Biochemist: How does a small protein grip a surface that mixes greasy side chains with arginines and polar loops? That is the problem posed by this site on a DUF2946 domain-containing protein from Burkholderiales.

The target sequence is MDSAVLQAMSRWPNVPRCTGWLALDQRGQWWMRNHAGPTTWPRDAKGRLDKTDAGPVLHAGLAAFIGRNYTVDATGAWYFQNGPQRVDVSLEAAPWIIRLHHNARAGALWSTHTDQACKVESLWLDDQGQVWLRTDLGPGLLHSADMALLADHLDAPGTQLCLPNAAPLTIGHFTEPPAEFFGFRPDPP

The starting minibinder is NKNYRRIRRILKNADKYTDEELEKLAEKGIAAIESSDDDEEEDGMTKEEMIQYFYFKYFLILFLRQ

Predicted starting complex, target first:
Amino acid sequence: MDSAVLQAMSRWPNVPRCTGWLALDQRGQWWMRNHAGPTTWPRDAKGRLDKTDAGPVLHAGLAAFIGRNYTVDATGAWYFQNGPQRVDVSLEAAPWIIRLHHNARAGALWSTHTDQACKVESLWLDDQGQVWLRTDLGPGLLHSADMALLADHLDAPGTQLCLPNAAPLTIGHFTEPPAEFFGFRPDPP
Amino acid sequence: NKNYRRIRRILKNADKYTDEELEKLAEKGIAAIESSDDDEEEDGMTKEEMIQYFYFKYFLILFLRQ
């Protein structure tokens, strides 16, 4: 978290939190509402974020600021600390959207949608064929664009990811809702 | 709520103010909204949501200018 943000929290201790204004989709795009709406971000019948009254955050400086100040509380609720103001985040899927790059020199490179390097501890396949991750930064979902790279490096039975110059990672399975299995809140309380 | 609309206009034109000027205008604007007897919604927002929105936009501007 930025030092200026930490200083602002001391200077303005009573700024009310903001809920229902910021969301993260399953492709790692931030969305801001254009005007007030429900504190719970609207979703369609399949649980996907309703973006009708929202715009994508396309400004690189803003996205970087959000990413540097994005964290979780003790209840599993993810938020952006906007200076002294807590801005709760609604999650379409996971708190992190993970990218996989393979570099012949460095091996596997895992990074978040916020361009932070992370360490992957385990891989988990859901019943929809998506790959979830436990990382040192928290739960993640593999970006759909990287599924082909992952699939190309599975062992024959499909139980391990075997990238050159990297330790194999076992792929588990789960049937629970992801928020339950990984311990996070998809919507702010 | 004319206080909310005035503050929205100030934030839209934030590049015309120093950080100190903008802070003073922000504090005045919040106080005006908080002290208003007008509970009427504006842009689909309650008074509390207007204050949340104002802080949201104000602090984004402040930290992105640095």

Structural biologist: The binder approaches mainly with its third helix. All structures and binding effects here are computed, not measured, and may be mistaken.

Biochemist: The first candidate changes the binder's glutamate 23 to arginine and phenylalanine 63 to tyrosine. Is that enhancing, neutral or detrimental?

Structural biologist: Detrimental, the prediction says. Glu23 forms a salt bridge with target Arg11, whereas arginine brings like charges together. Tyr63 keeps target Phe65 and Gly83 but loses Ala4, Val5 and Ala8, perhaps because its hydroxyl suits that nonpolar patch poorly. The starting design remains the parent sequence.

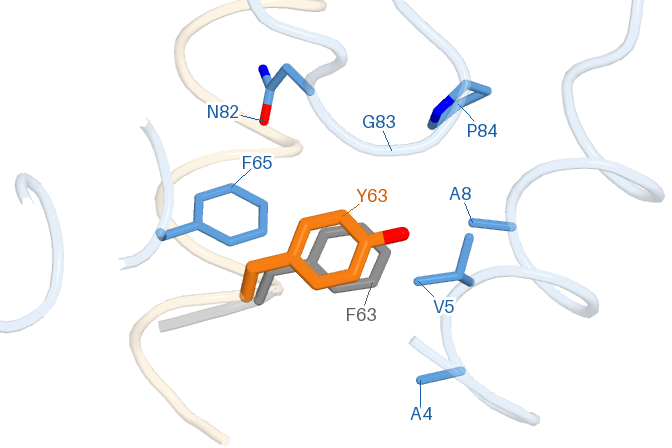
Phenylalanine 63 to tyrosine near target Val5, Ala8 and Phe65, with the old side chain gray, the new one orange and target residues blue. In every panel, a dashed line is a polar contact in that particular model; the discussion ignores those that don't recur across predictions.

Biochemist: Is tyrosine 53 to leucine with phenylalanine 59 to asparagine an upgrade or a downgrade?

Structural biologist: A large predicted downgrade. In the parent sequence, Tyr53 rests against target Trp21, and Phe59 sits among target Trp12, Val15, Asn82 and Pro84. The candidate cannot be placed reliably, plausibly because both rings are gone.

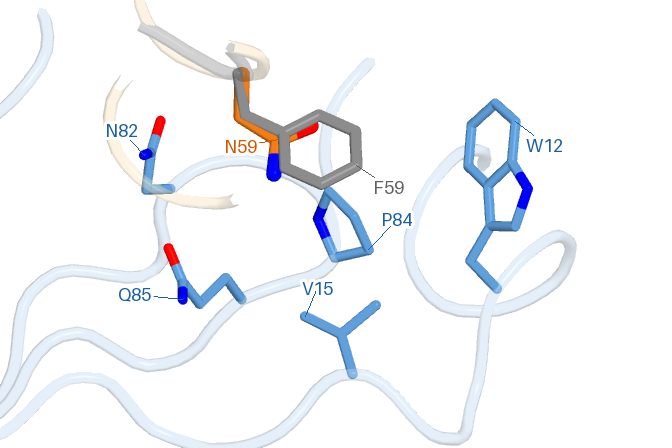
Phenylalanine 59 to asparagine beside target Trp12, Val15 and Pro84.

Biochemist: Do phenylalanine 59 to methionine, leucine 60 to phenylalanine and leucine 62 to isoleucine gain binding?

Structural biologist: No, they are predicted to lose a great deal, and the binding geometry becomes uncertain. Binder Leu60 normally nestles against target Leu62, Phe65, Phe80 and Asn82, where a ring may be too bulky. The binder's own Leu62 has no lasting contact to lose.

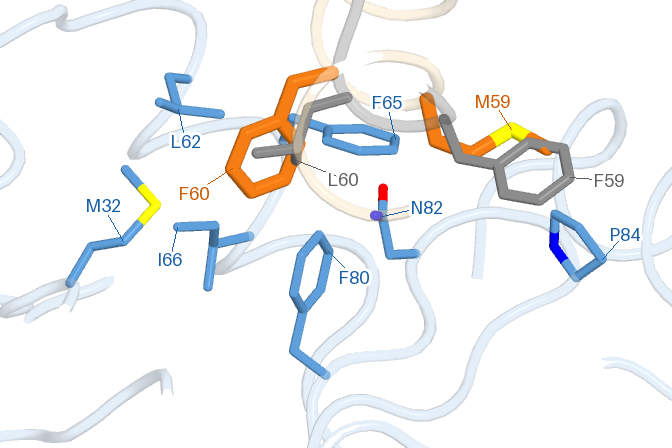
Leucine 60 to phenylalanine and phenylalanine 59 to methionine near target Phe65, Phe80 and Pro84.

Biochemist: How would you classify phenylalanine 59 to leucine with leucine 60 to phenylalanine?

Structural biologist: Strongly detrimental in the model, with no dependable placement. The edits merely swap neighboring side chains, so I infer that shape matters here as well as hydrophobicity.

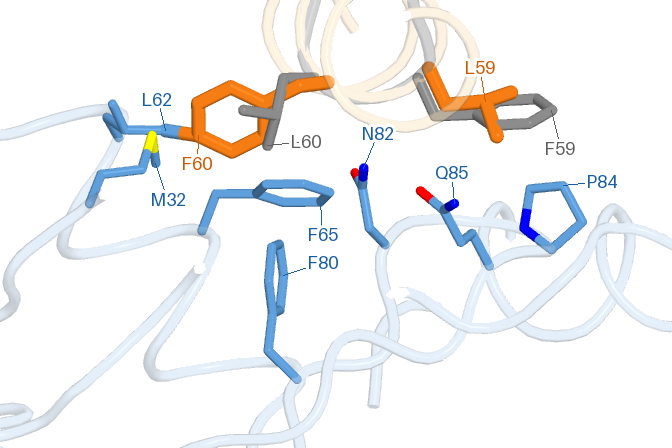
Leucine 60 to phenylalanine and phenylalanine 59 to leucine near target Phe65, Phe80 and Asn82.

Biochemist: Serine 35 to alanine with phenylalanine 56 to leucine: upgrade or downgrade?

Structural biologist: A predicted upgrade, and the new parent sequence. Phe56 touches target Cys18, Trp21, Met32 and Val87. Leucine here keeps only Trp21 of those, along with the backbone hydrogen bonds to target Asn82 and Gln85. Meanwhile binder Gln52 reaches target Cys18 and hydrogen-bonds to Trp21, and binder Glu49 meets target Ala36. The smaller side chain may let its neighbors settle closer, though Ala35, away from the interface, could also contribute.

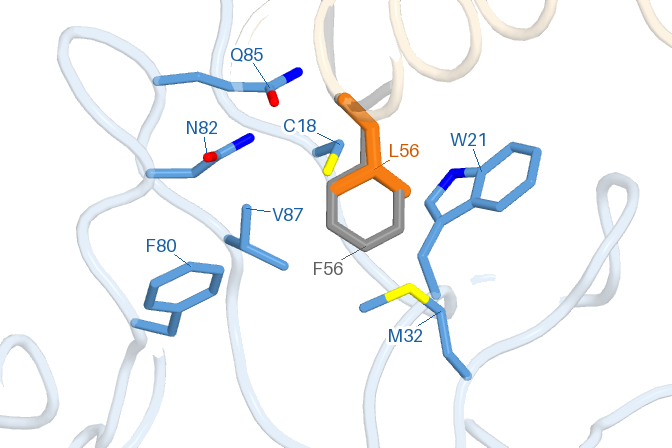
Phenylalanine 56 to leucine among target Cys18, Trp21, Met32 and Val87.

Biochemist: Is glutamate 23 to lysine, tyrosine 53 to tryptophan and leucine 62 to threonine a gain-of-binding combination?

Structural biologist: No, it is expected to lose binding. Lys23 replaces the salt bridge with a positive charge near target Arg11, a likely penalty. Trp53 still meets target Trp21, but Thr62 gives up a faint contact with target Trp12, and binder Leu64 loses target Phe65.

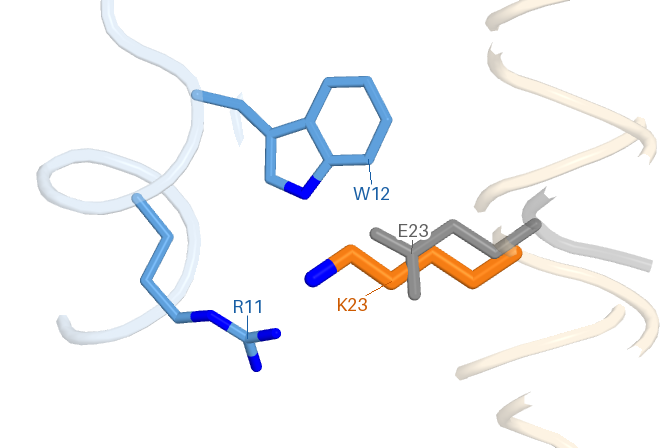
Glutamate 23 to lysine beside target Arg11 and Trp12.

Biochemist: What is the effect of leucine 25 to glutamate with glutamate 49 to glutamine?

Structural biologist: Enhancing, by prediction, so both edits enter the parent sequence. Gln49 stays against target Ala36 and adds a hydrogen bond to the backbone of Gly37. An amide can donate such a bond, which a carboxylate cannot. Position 25 makes no regular target contact, but its share cannot be separated.

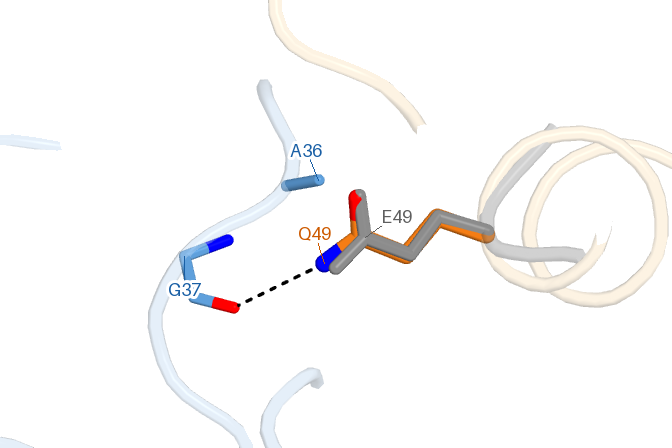
Glutamate 49 to glutamine beside target Ala36 and Gly37.

Biochemist: Upgrade or downgrade for glycine 44 to arginine, phenylalanine 59 to lysine and leucine 64 to arginine?

Structural biologist: A steep downgrade as computed, with no trustworthy complex. Gly44 lies in a loop off the interface, but Phe59 covers largely nonpolar surface, as does Leu64 at target Leu62 and Phe65. Burying charges there would probably be costly.

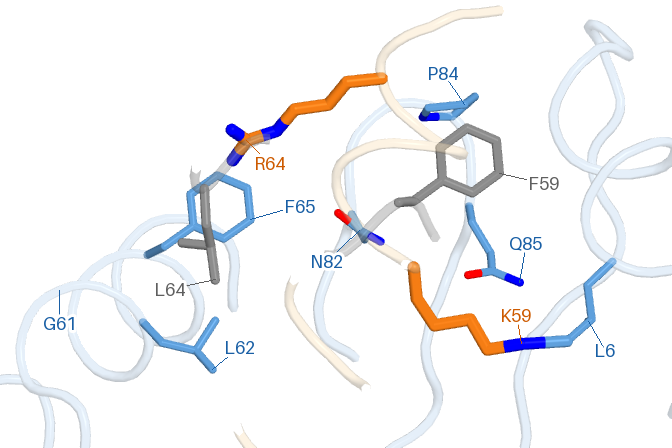
Phenylalanine 59 to lysine and leucine 64 to arginine near target Leu62, Phe65 and Pro84.

Biochemist: Should glutamine 52 to tyrosine, leucine 56 to asparagine and leucine 62 to tyrosine count as gaining binding?

Structural biologist: No, the predicted loss is large, and the binder's position is unresolved. Tyrosine may not fit where Gln52 hydrogen-bonds to target Trp21. Asparagine is polar, whereas Leu56 in the current parent sequence lies against target Cys18, Trp21 and Met32. Binder Leu62 only grazes the target.

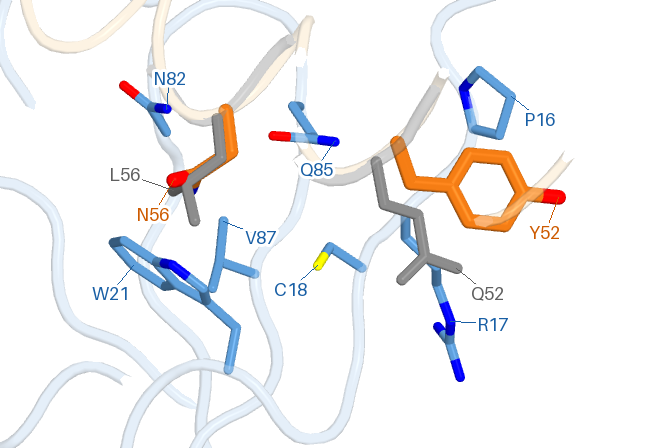
Leucine 56 to asparagine and glutamine 52 to tyrosine near target Cys18, Trp21 and Gln85.

Biochemist: How do you class alanine 26 to valine, serine 36 to aspartate and glutamate 42 to valine?

Structural biologist: As enhancing in the prediction, and all are carried forward. None touches the target consistently, before or after. The Gln52 hydrogen bond to target Trp21 even disappears, as do the contacts of Leu56 with target Met32 and Leu60 with target Leu62. The contacts don't explain this gain.

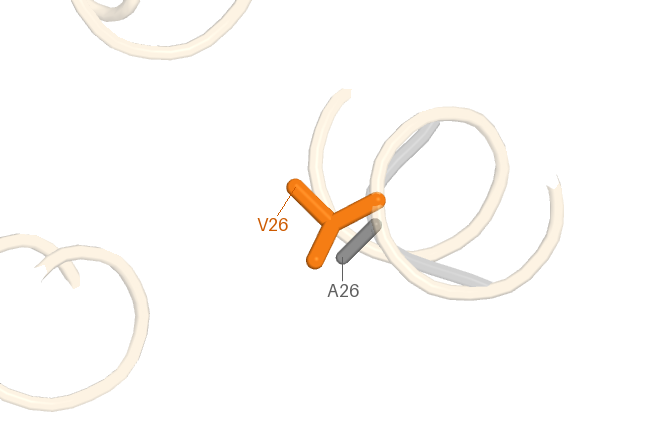
Alanine 26 to valine, with no target residue close enough to be drawn.

Biochemist: Are glutamine 49 to histidine, leucine 60 to glutamate and phenylalanine 63 to isoleucine an upgrade?

Structural biologist: A major downgrade, the model says. His49 touches target Ala36, where Gln49 now makes only light contact. Glu60 abandons target Met32, Phe65, Phe80 and Asn82 for Leu62 alone, and Ile63 retains only target Phe65. A charge and a shorter side chain seem unable to fill this hydrophobic region.

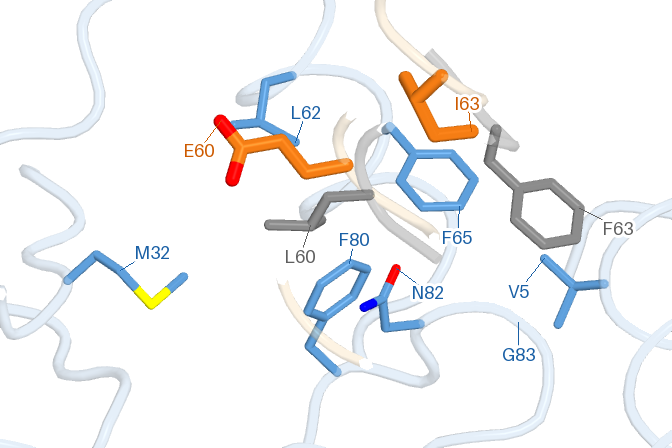
Phenylalanine 63 to isoleucine and leucine 60 to glutamate near target Val5, Met32, Phe65 and Phe80.

Biochemist: Does tyrosine 53 to valine with leucine 62 to tryptophan gain binding?

Structural biologist: No, predicted binding falls sharply. Val53 still touches target Trp21, though presumably with less surface. Trp62 finds no stable partner, and binder Leu64 loses target Phe65. These modest contact changes hardly account for so large a drop.

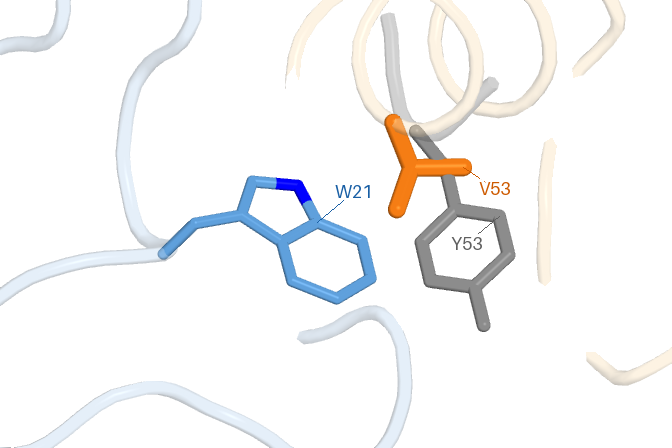
Tyrosine 53 to valine beside target Trp21.

Biochemist: Enhancing, neutral or detrimental: glutamine 49 to aspartate, tyrosine 53 to isoleucine and leucine 56 to valine?

Structural biologist: Computed to be detrimental. Asp49 touches target Ala36, Ile53 meets target Trp21 and Ala36, and Val56 keeps leucine's partners. However, binder Met45 loses target Trp21, and Leu60 trades target Met32 for Leu62. Isoleucine and valine branch near the backbone and may suit this helix less well.

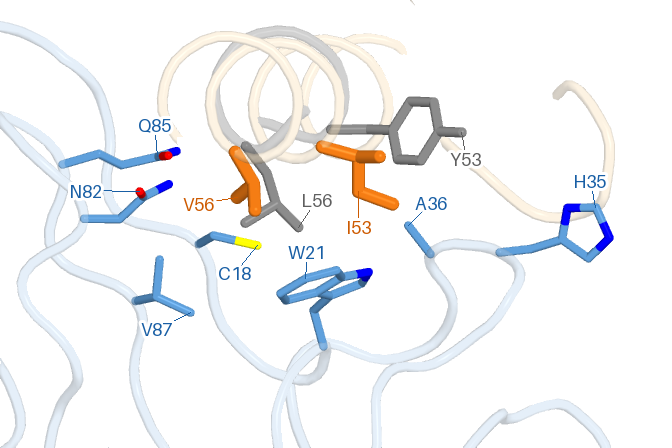
Leucine 56 to valine and tyrosine 53 to isoleucine near target Cys18, Trp21 and Ala36.

Biochemist: Which way do tyrosine 58 to valine, phenylalanine 59 to glutamate and leucine 60 to serine go?

Structural biologist: A severe predicted downgrade, without a credible docked arrangement. Tyr58 only brushes target Trp12, so the likelier cause is making the central Phe59 and Leu60 polar.

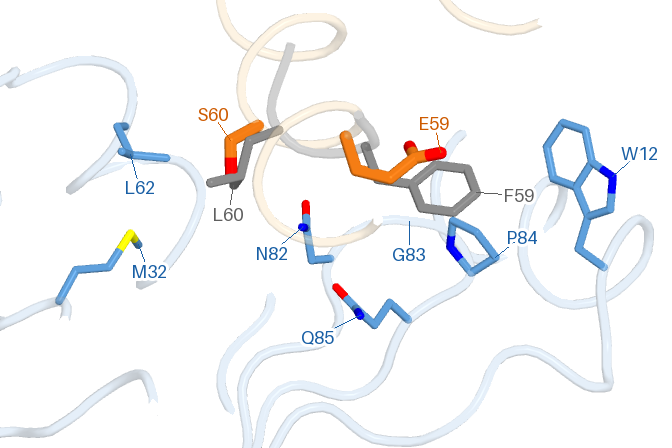
Phenylalanine 59 to glutamate and leucine 60 to serine near target Trp12, Met32 and Pro84.

Biochemist: Is glutamate 23 to phenylalanine with leucine 60 to alanine a gain-of-binding variant?

Structural biologist: No, it loses binding in the prediction. Phe23 keeps target Trp12 but cannot form the salt bridge to Arg11. Ala60 makes a backbone hydrogen bond to target Asn82, yet loses Met32, Phe65 and Phe80, probably leaving a gap.

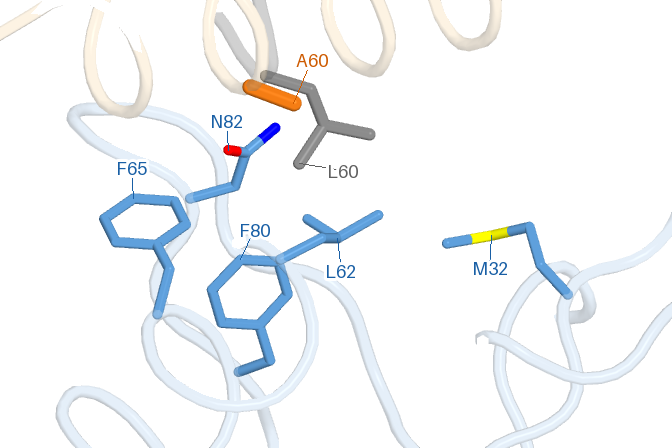
Leucine 60 to alanine near target Met32, Phe65 and Phe80.

Biochemist: Which design comes out best overall?

Structural biologist: The parent sequence carrying Glu25, Val26, Ala35, Asp36, Val42, Gln49 and Leu56. It is predicted to bind far better than the start, with a confidently modelled interface.

Its sequence is NKNYRRIRRILKNADKYTDEELEKEVEKGIAAIEADDDDEEVDGMTKEQMIQYFYLKYFLILFLRQ

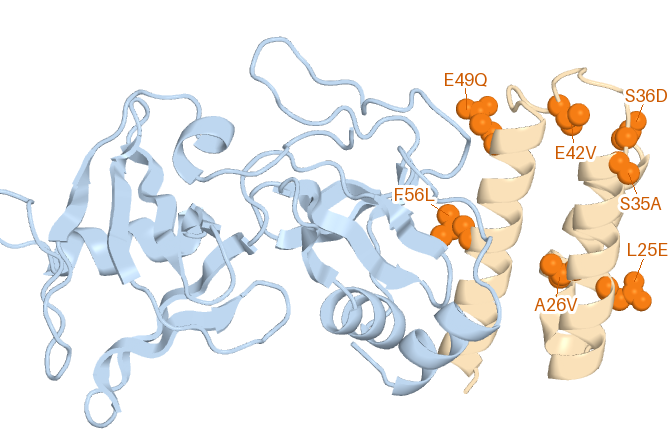
The final complex, with the target pale blue, the binder pale orange and side chains that differ from the start as orange spheres.

Biochemist: So what does this target want from a binder?

Structural biologist: The predictions favor a hydrophobic helical face with particular shapes. On the binder, that means Phe59 against target Trp12, Val15 and Pro84, Leu60 against Met32, Phe65 and Phe80, Phe63 over Ala4, Val5 and Ala8, and Leu64 beside Leu62 and Phe65. Around target Trp21 they favor binder Met45, Tyr53 and Leu56. Polar support comes from binder Glu23 opposite target Arg11, backbone hydrogen bonds to target Asn82 and Gln85, and possibly glutamine at binder positions 49 and 52.

They disfavor a positive charge at binder position 23, polar or charged residues in the hydrophobic face, and resizing positions 53, 59 or 60. Every candidate that replaces Phe59 fares far worse, although edits always come in groups, so each single-position preference remains an inference.